The target is UPF0102 protein FJX46_14925, from Alphaproteobacteria.

Target sequence: MNPRASAWRQGVLAEWLCLAWLAVKGYAILARRFRCPVGEIDIVARRGDTLVAVEVKARRDFDAAVSALTLRQRERILRAAEYFRLGLGARAPAGTRFDLMLVAPWRPPRHIENAWRAGE

Starting nanobody, numbered sequentially along the chain: EVQLVESGGGLVQPGRSLTLSCAASGFSISGSALGWYRQAPGKQRELVAAIVSTLTDYADSVKGRFTISRDNAKNSIYLQMNSLRPEDTALYYCAIYAYTARGPSYYLERTYWGQGTQVTVSS

Predicted complex (target, then binder):
């Protein structure tokens, strides 16, 4: 099997699994692979009055995946979330939350709520 | 036309078992994310069991007692409920989250809900 083809397929499956698990948990999916001039977000969702920006990491070692999220990545996600909120205008949820979802083969995704906060 | 029909609810004594069924018509459940939910009077709807691909998960309150499954040949989803307790009394519904592939990505096209089947656990 071509390693690049396998990695691509795992990335697509990882995203699909995260979208599916968020949906069954009651999140409304507002956007996927959201890109804007100031950053990007893997999944933008809503739960109640909270906008949730979700970063997806497809890794076998969940502990290492949390530490691998760089300050630069966090800043891009924050800026993209602010950009997304402006697009919603008065309908924007009151809060914003930054989550991490970890995906590994043969395991349900691990969903870490509030994985980081603005300025961290 | 897509339809979901739940069945198998009823009045049972504590400690007994029930099997809920959710028959889908108008589309194939293969490749979908599937869930059983329940809502007791005055309470918010809660996820009871989910199956996504070959992976399952359950609410803590039902782990070890309930089992979600599907039968693609019958286009149906099941919830086996064992050791029923009064607190399991609720309206139970199935939901199907239909995804479709568009190029390299999957998209949620539709969510389908059944009308529910009542389970009452009482002496």
């Amino acid at each position: 099997m071509n390693p690049r083809a396998s990695a691509w397929r795992q990335g697509v499956l990882a995203e699909w699994l995260c979208l599916a698990w968020l949906a069954v948990k009651g999140y409304a999916i507002l956007a996927r692979r959201f890109r804007c001039p100031v950053g990007e977000i893997d999944i933008v969702a809503r739960r109640g009055d909270t906008l949730v920006a979700v970063e997806v990491k497809a890794r076998r070692d969940f502990d290492a995946a949390v530490s691998a999220l760089t300050l630069r990545q966090r800043e891009r996600i924050l800026r993209a979330a602010e950009y997304f909120r402006l697009g919603l205008g008065a309908r924007a949820p009151a809060g914003t939350r930054f989550d991490l979802m970890l995906v590994a083969p043969w395991r349900p995704p691990r969903h870490i709520e509030n994985a980081w906060r603005a300025g961290e | 036309e897509v339809q979901l029909v739940e069945s198998g609810g009823g009045l049972v004594q504590p400690g007994r078992s029930l099997t809920l069924s959710c028959a889908a018509s108008g589309f194939s459940i293969s490749g979908s994310a599937l869930g059983w939910y329940r809502q007791a009077p005055g309470k918010q709807r809660e996820l009871v069991a989910a199956i996504v691909s070959t992976l399952t998960d359950y609410a803590d309150s039902v782990k070890g007692r309930f089992t979600i499954s599907r039968d693609n040949a019958k286009n149906s989803i099941y919830l086996q409920m064992n050791s029923l307790r009064p607190e399991d009394t609720a309206l139970y519904y199935c939901a199907i989250y239909a995804y479709t592939a568009r190029g390299p990505s999957y998209y949620l096209e539709r969510t389908y809900w059944g009308q529910g089947t009542q389970v009452t656990v009482s002496s």

Every structure and outcome here was computed, with a model's assessment of the interface ranking each candidate and nothing measured in the lab.

The first candidate, T56L in CDR2, ranked far worse than the starting design. The threonine had only grazed target W21 and P108, and with leucine the model could not place the nanobody reliably. Such marginal contacts do not explain so large a drop.

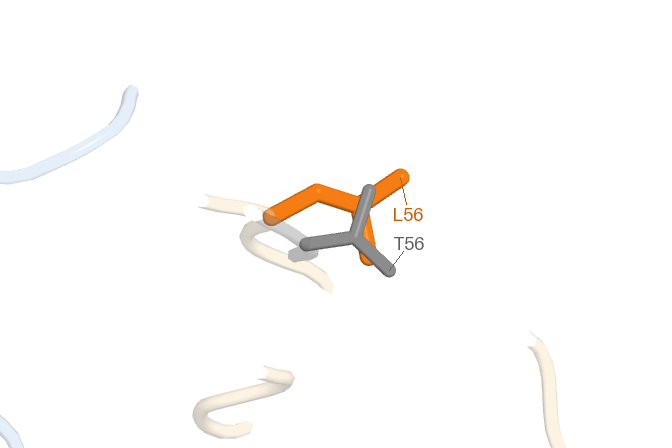
T56L, with the old side chain in gray and the new one in orange; target residues are blue in close-ups, but none is near enough to appear here. Only one of the repeated predictions is pictured each time, with dashes for its possible hydrogen bonds; some don't hold up in repeat predictions, and the text doesn't count them.

A50F+Y106Q was strongly disfavored by the calculation. In CDR2, A50 had sat against target W21 and V24, while Y106 in CDR3 had rested on target V12 and W16 and made a backbone hydrogen bond to R32. No dependable complex emerged. Phenylalanine may have crowded a spot suited to alanine, or glutamine may have been a poor substitute for an aromatic ring.

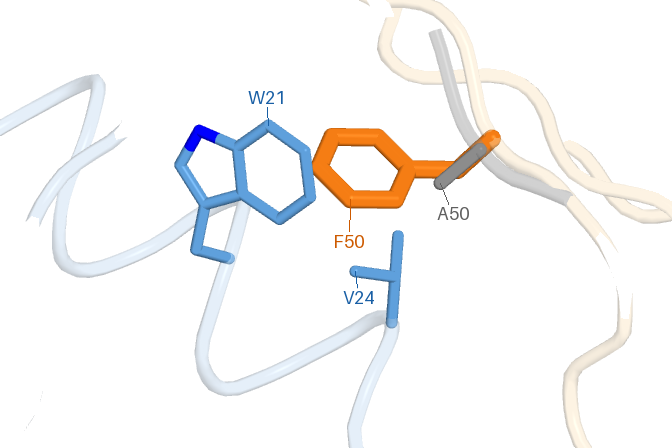
A50F beside target W21 and V24, with the variant laid onto the earlier design's pose.

Predicted binding was reduced by V52M. This CDR2 valine had nestled among target W16, A20 and W21, and the methionine version had no clear binding geometry. Both side chains are hydrophobic, so a long, flexible one may simply fit this helical surface less well than a compact one.

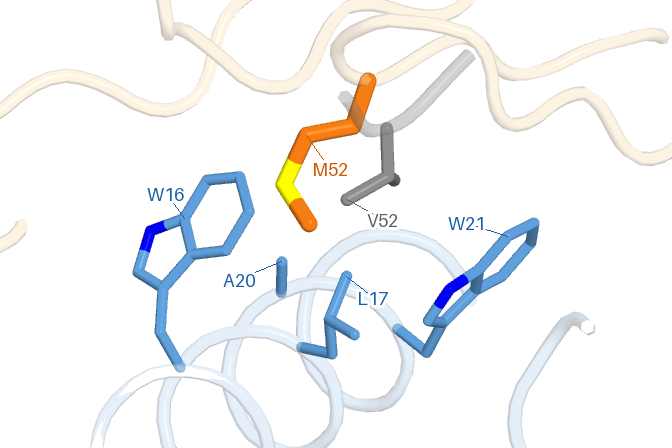
V52M overlaid on the earlier pose, with target W16, L17, A20 and W21.

S53V+Y99V ranked worse than the start. S53 in CDR2 had touched target W16, and Y99 in CDR3 had lain across target W16, L19 and A20, hydrogen bonding to the backbone of the last two. The new contacts were uncertain. Valine probably could not span the surface that tyrosine had covered, although the change at position 53 may also have contributed.

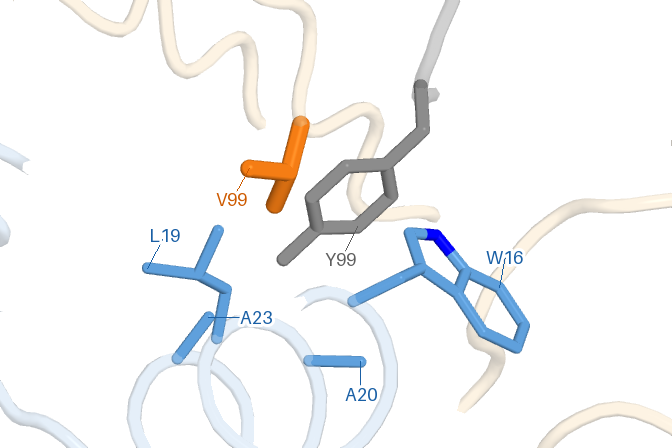
Y99V overlaid on the earlier pose, with target W16, L19, A20 and A23.

With Y97M in CDR3, the nanobody was predicted to bind worse. The tyrosine had covered target A23 and V24, and the model found no convincing arrangement for its replacement. A flat, rigid ring may meet these small nonpolar residues better than a flexible chain does.

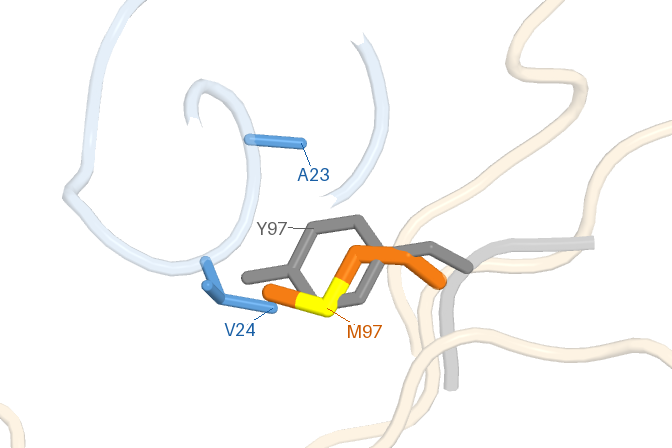
Y97M next to target A23 and V24.

The calculation disfavored Y106V. The tyrosine's contacts with target V12 and W16, and its backbone bond to R32, gave way to an unresolved interface. Valine is hydrophobic and has the same backbone groups, which suggests that the reach of the ring mattered.

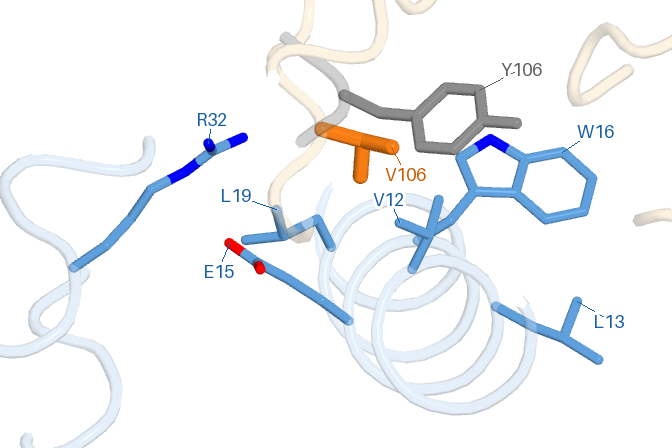
Y106V among target V12, L13, E15, W16, L19 and R32.

D57E+P104G reduced predicted binding. D57 in CDR2 had leaned on target W21, and P104 in CDR3 on target W8. One mutation lengthened an acidic side chain and the other freed the loop's backbone, but without a trustworthy structure or separate variants, neither could be blamed alone.

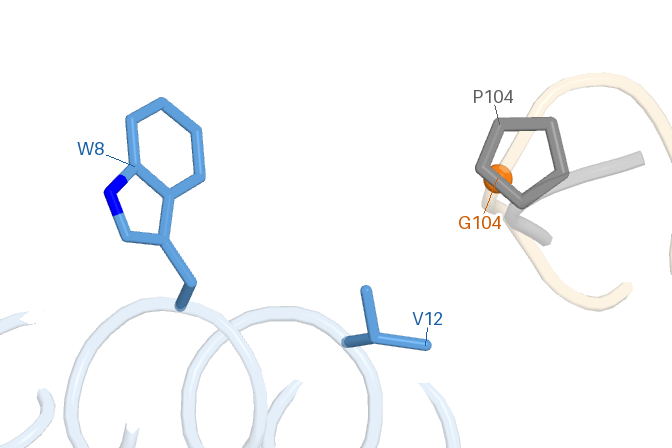
P104G near target W8 and V12.

V52I+D57W ranked far worse than the start. V52 had met target W16, A20 and W21, with D57 also against W21, and the mutant could not be positioned with confidence. Enlarging both residues around the same tryptophan may have overfilled the space beside CDR2.

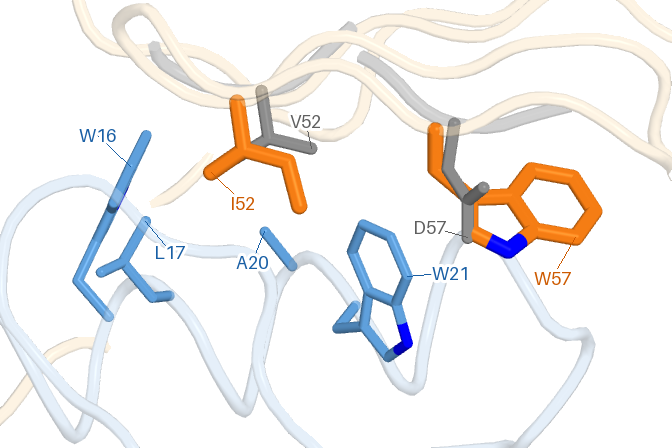
V52I+D57W with target W16, L17, A20 and W21.

Y106N was predicted to bind worse, so the starting design remained the current lead. A small polar amide replaced the ring that had lain against target V12 and W16, and the modelled complex became unreliable. With both valine and asparagine disfavored here, the likely requirement was a broad aromatic surface.

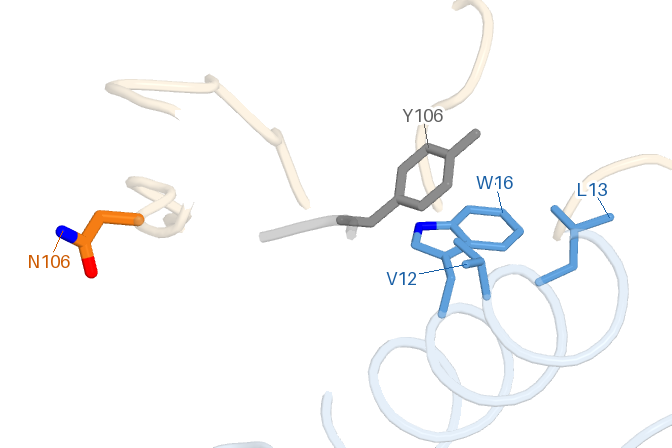
Y106N overlaid on the earlier pose, with target V12, L13 and W16.

Y97F ranked far better and became the current lead. Phenylalanine covered target A23 and V24 just as tyrosine had, so a change of partners does not explain the gain. One plausible reading is that the hydroxyl was costly to bury against this nonpolar patch. Together with the methionine result, that points to a preference for a ring without a polar tip.

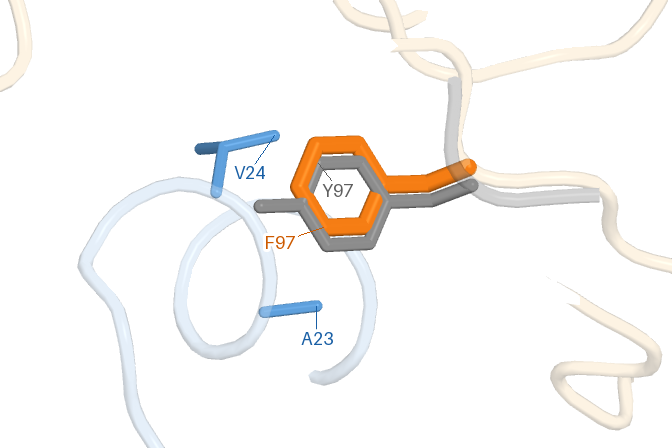
Y97F next to target A23 and V24.

Adding D57F to the current lead sharply reduced predicted binding. In that lead, the aspartate contacted target W21 and P108, whereas the phenylalanine version had no well-defined placement. Those neighbors might seem inviting for an aromatic ring, yet every candidate that enlarged position 57 had ranked lower, suggesting limited room.

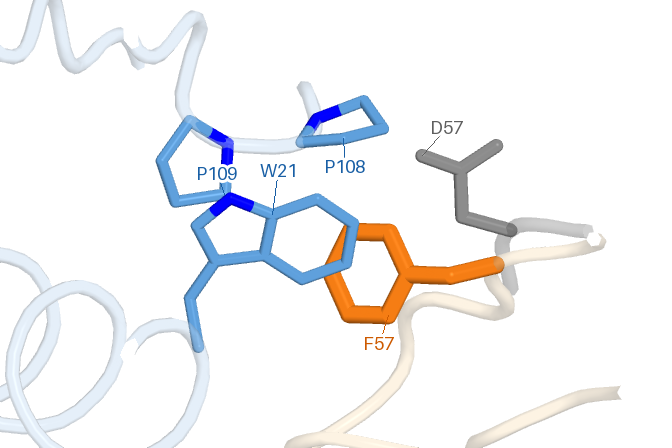
D57F beside target W21, P108 and P109.

Y99F+P104G improved predicted binding, and both mutations joined Y97F in the current lead. In the previous lead, Y99 had contacted target W16 and A20 and hydrogen bonded to the backbone of L19. F99 gave up that bond but lay against W16, L19, A20 and A23, a wider nonpolar patch.

Meanwhile, P104 had only brushed target W8 and V12, whereas G104 made a backbone hydrogen bond to target R33, perhaps because glycine let the loop bend differently. The nanobody's L55 also gained contact with target L17. Either mutation could have helped, and neither was tried alone.

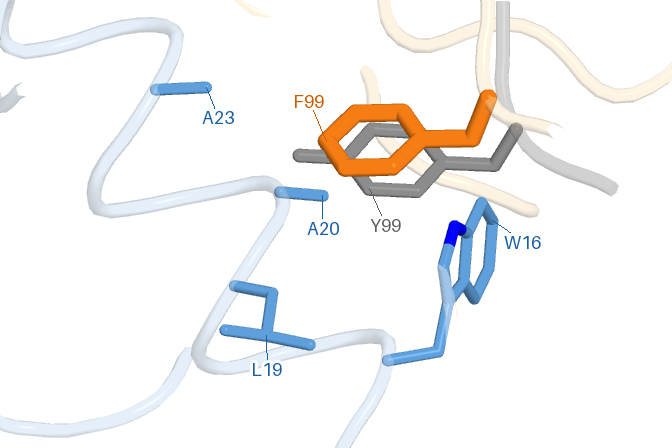
Y99F with target W16, L19, A20 and A23.

F99L ranked worse than the current lead. Leucine kept contact with target W16 and A20 but no longer reached L19 or A23. Elsewhere, the nanobody's L55 lost target L17, and the hydrogen bonds from its G104 to target R33 and its S105 to target E15 disappeared. The full ring may therefore help seat the surrounding loops as well as cover its own patch.

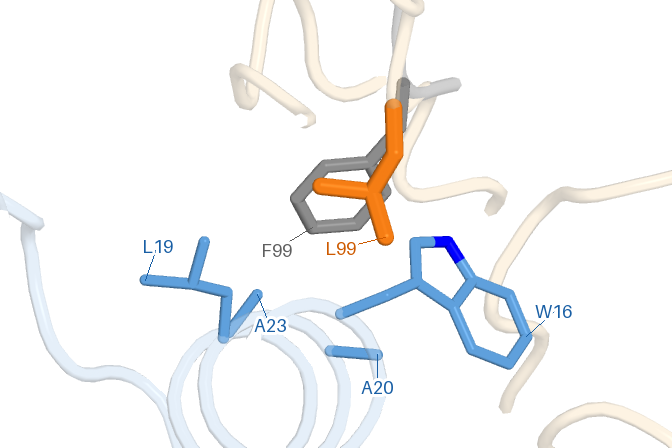
F99L with target W16, L19, A20 and A23.

The calculation strongly disfavored A33W+Y107W. The nanobody's A33, in CDR1, had been just within reach of target A20 and V24, and Y107 in CDR3 had rested against target R32. The model settled on no credible complex. Tryptophan may have been too bulky at either site, with the jump from alanine being much the larger.

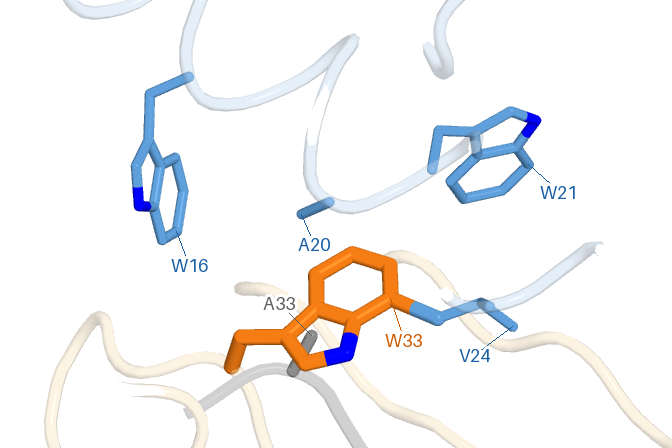
A33W near target W16, A20, W21 and V24.

F97W+S105G was predicted to bind worse than the current lead. W97 still met target A23 and V24, but G105 lost the serine's hydrogen bond to target E15 and only skimmed E15 and R32. The nanobody's L55, D57 and F99 also lost contact with target L17, P108 and A23, respectively. The larger ring may have shifted the interface, the missing hydroxyl may have loosened CDR3, or both.

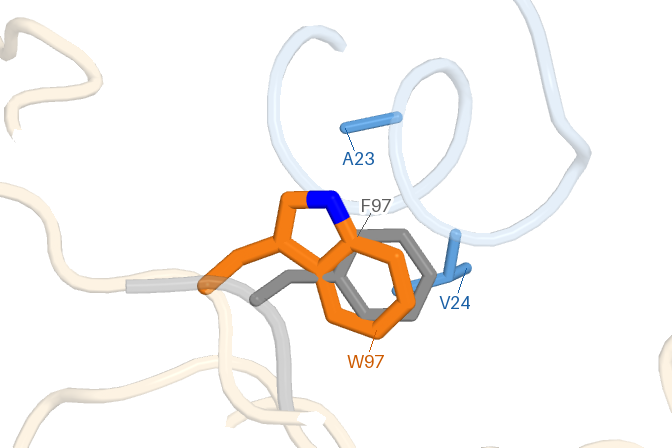
F97W next to target A23 and V24.

The best design overall carried Y97F+Y99F+P104G. It ranked far better than the start, with moderate confidence in its predicted interface.

Final nanobody sequence: EVQLVESGGGLVQPGRSLTLSCAASGFSISGSALGWYRQAPGKQRELVAAIVSTLTDYADSVKGRFTISRDNAKNSIYLQMNSLRPEDTALYYCAIFAFTARGGSYYLERTYWGQGTQVTVSS

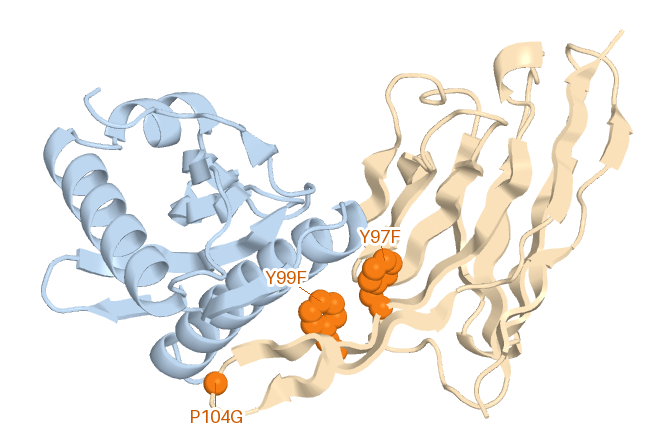
The whole final complex, with the target in pale blue, the nanobody in pale orange and the side chains that differ from the start as orange spheres.

For this target, the predictions favor a binder that covers the helical surface from V12 to V24 with closely fitted, mostly nonpolar side chains. CDR3 supplies the rings: phenylalanine at 97 over target A23 and V24, phenylalanine at 99 across W16, L19, A20 and A23, and tyrosine at 106 against V12 and W16. The clearest evidence is for F97. Around these rings, the favored design makes hydrogen bonds from its G104 backbone to target R33, from S105 to E15 and from the Y106 backbone to R32, while framework Y37 bonds to the backbone of target V24. The value of those bonds was not isolated.

In CDR2, the predictions favor keeping the compact A50, V52, S53, T56 and D57 near target W16 and W21, with L55 reaching target L17 and the W106 to P108 loop. They argue against longer or bulkier side chains at binder positions 52, 56 and 57, and against giving up the rings at 97, 99 or 106. Large aromatics at 33 or 50 and tryptophan at 97 or 107 also look unpromising, though that evidence comes only from paired mutations.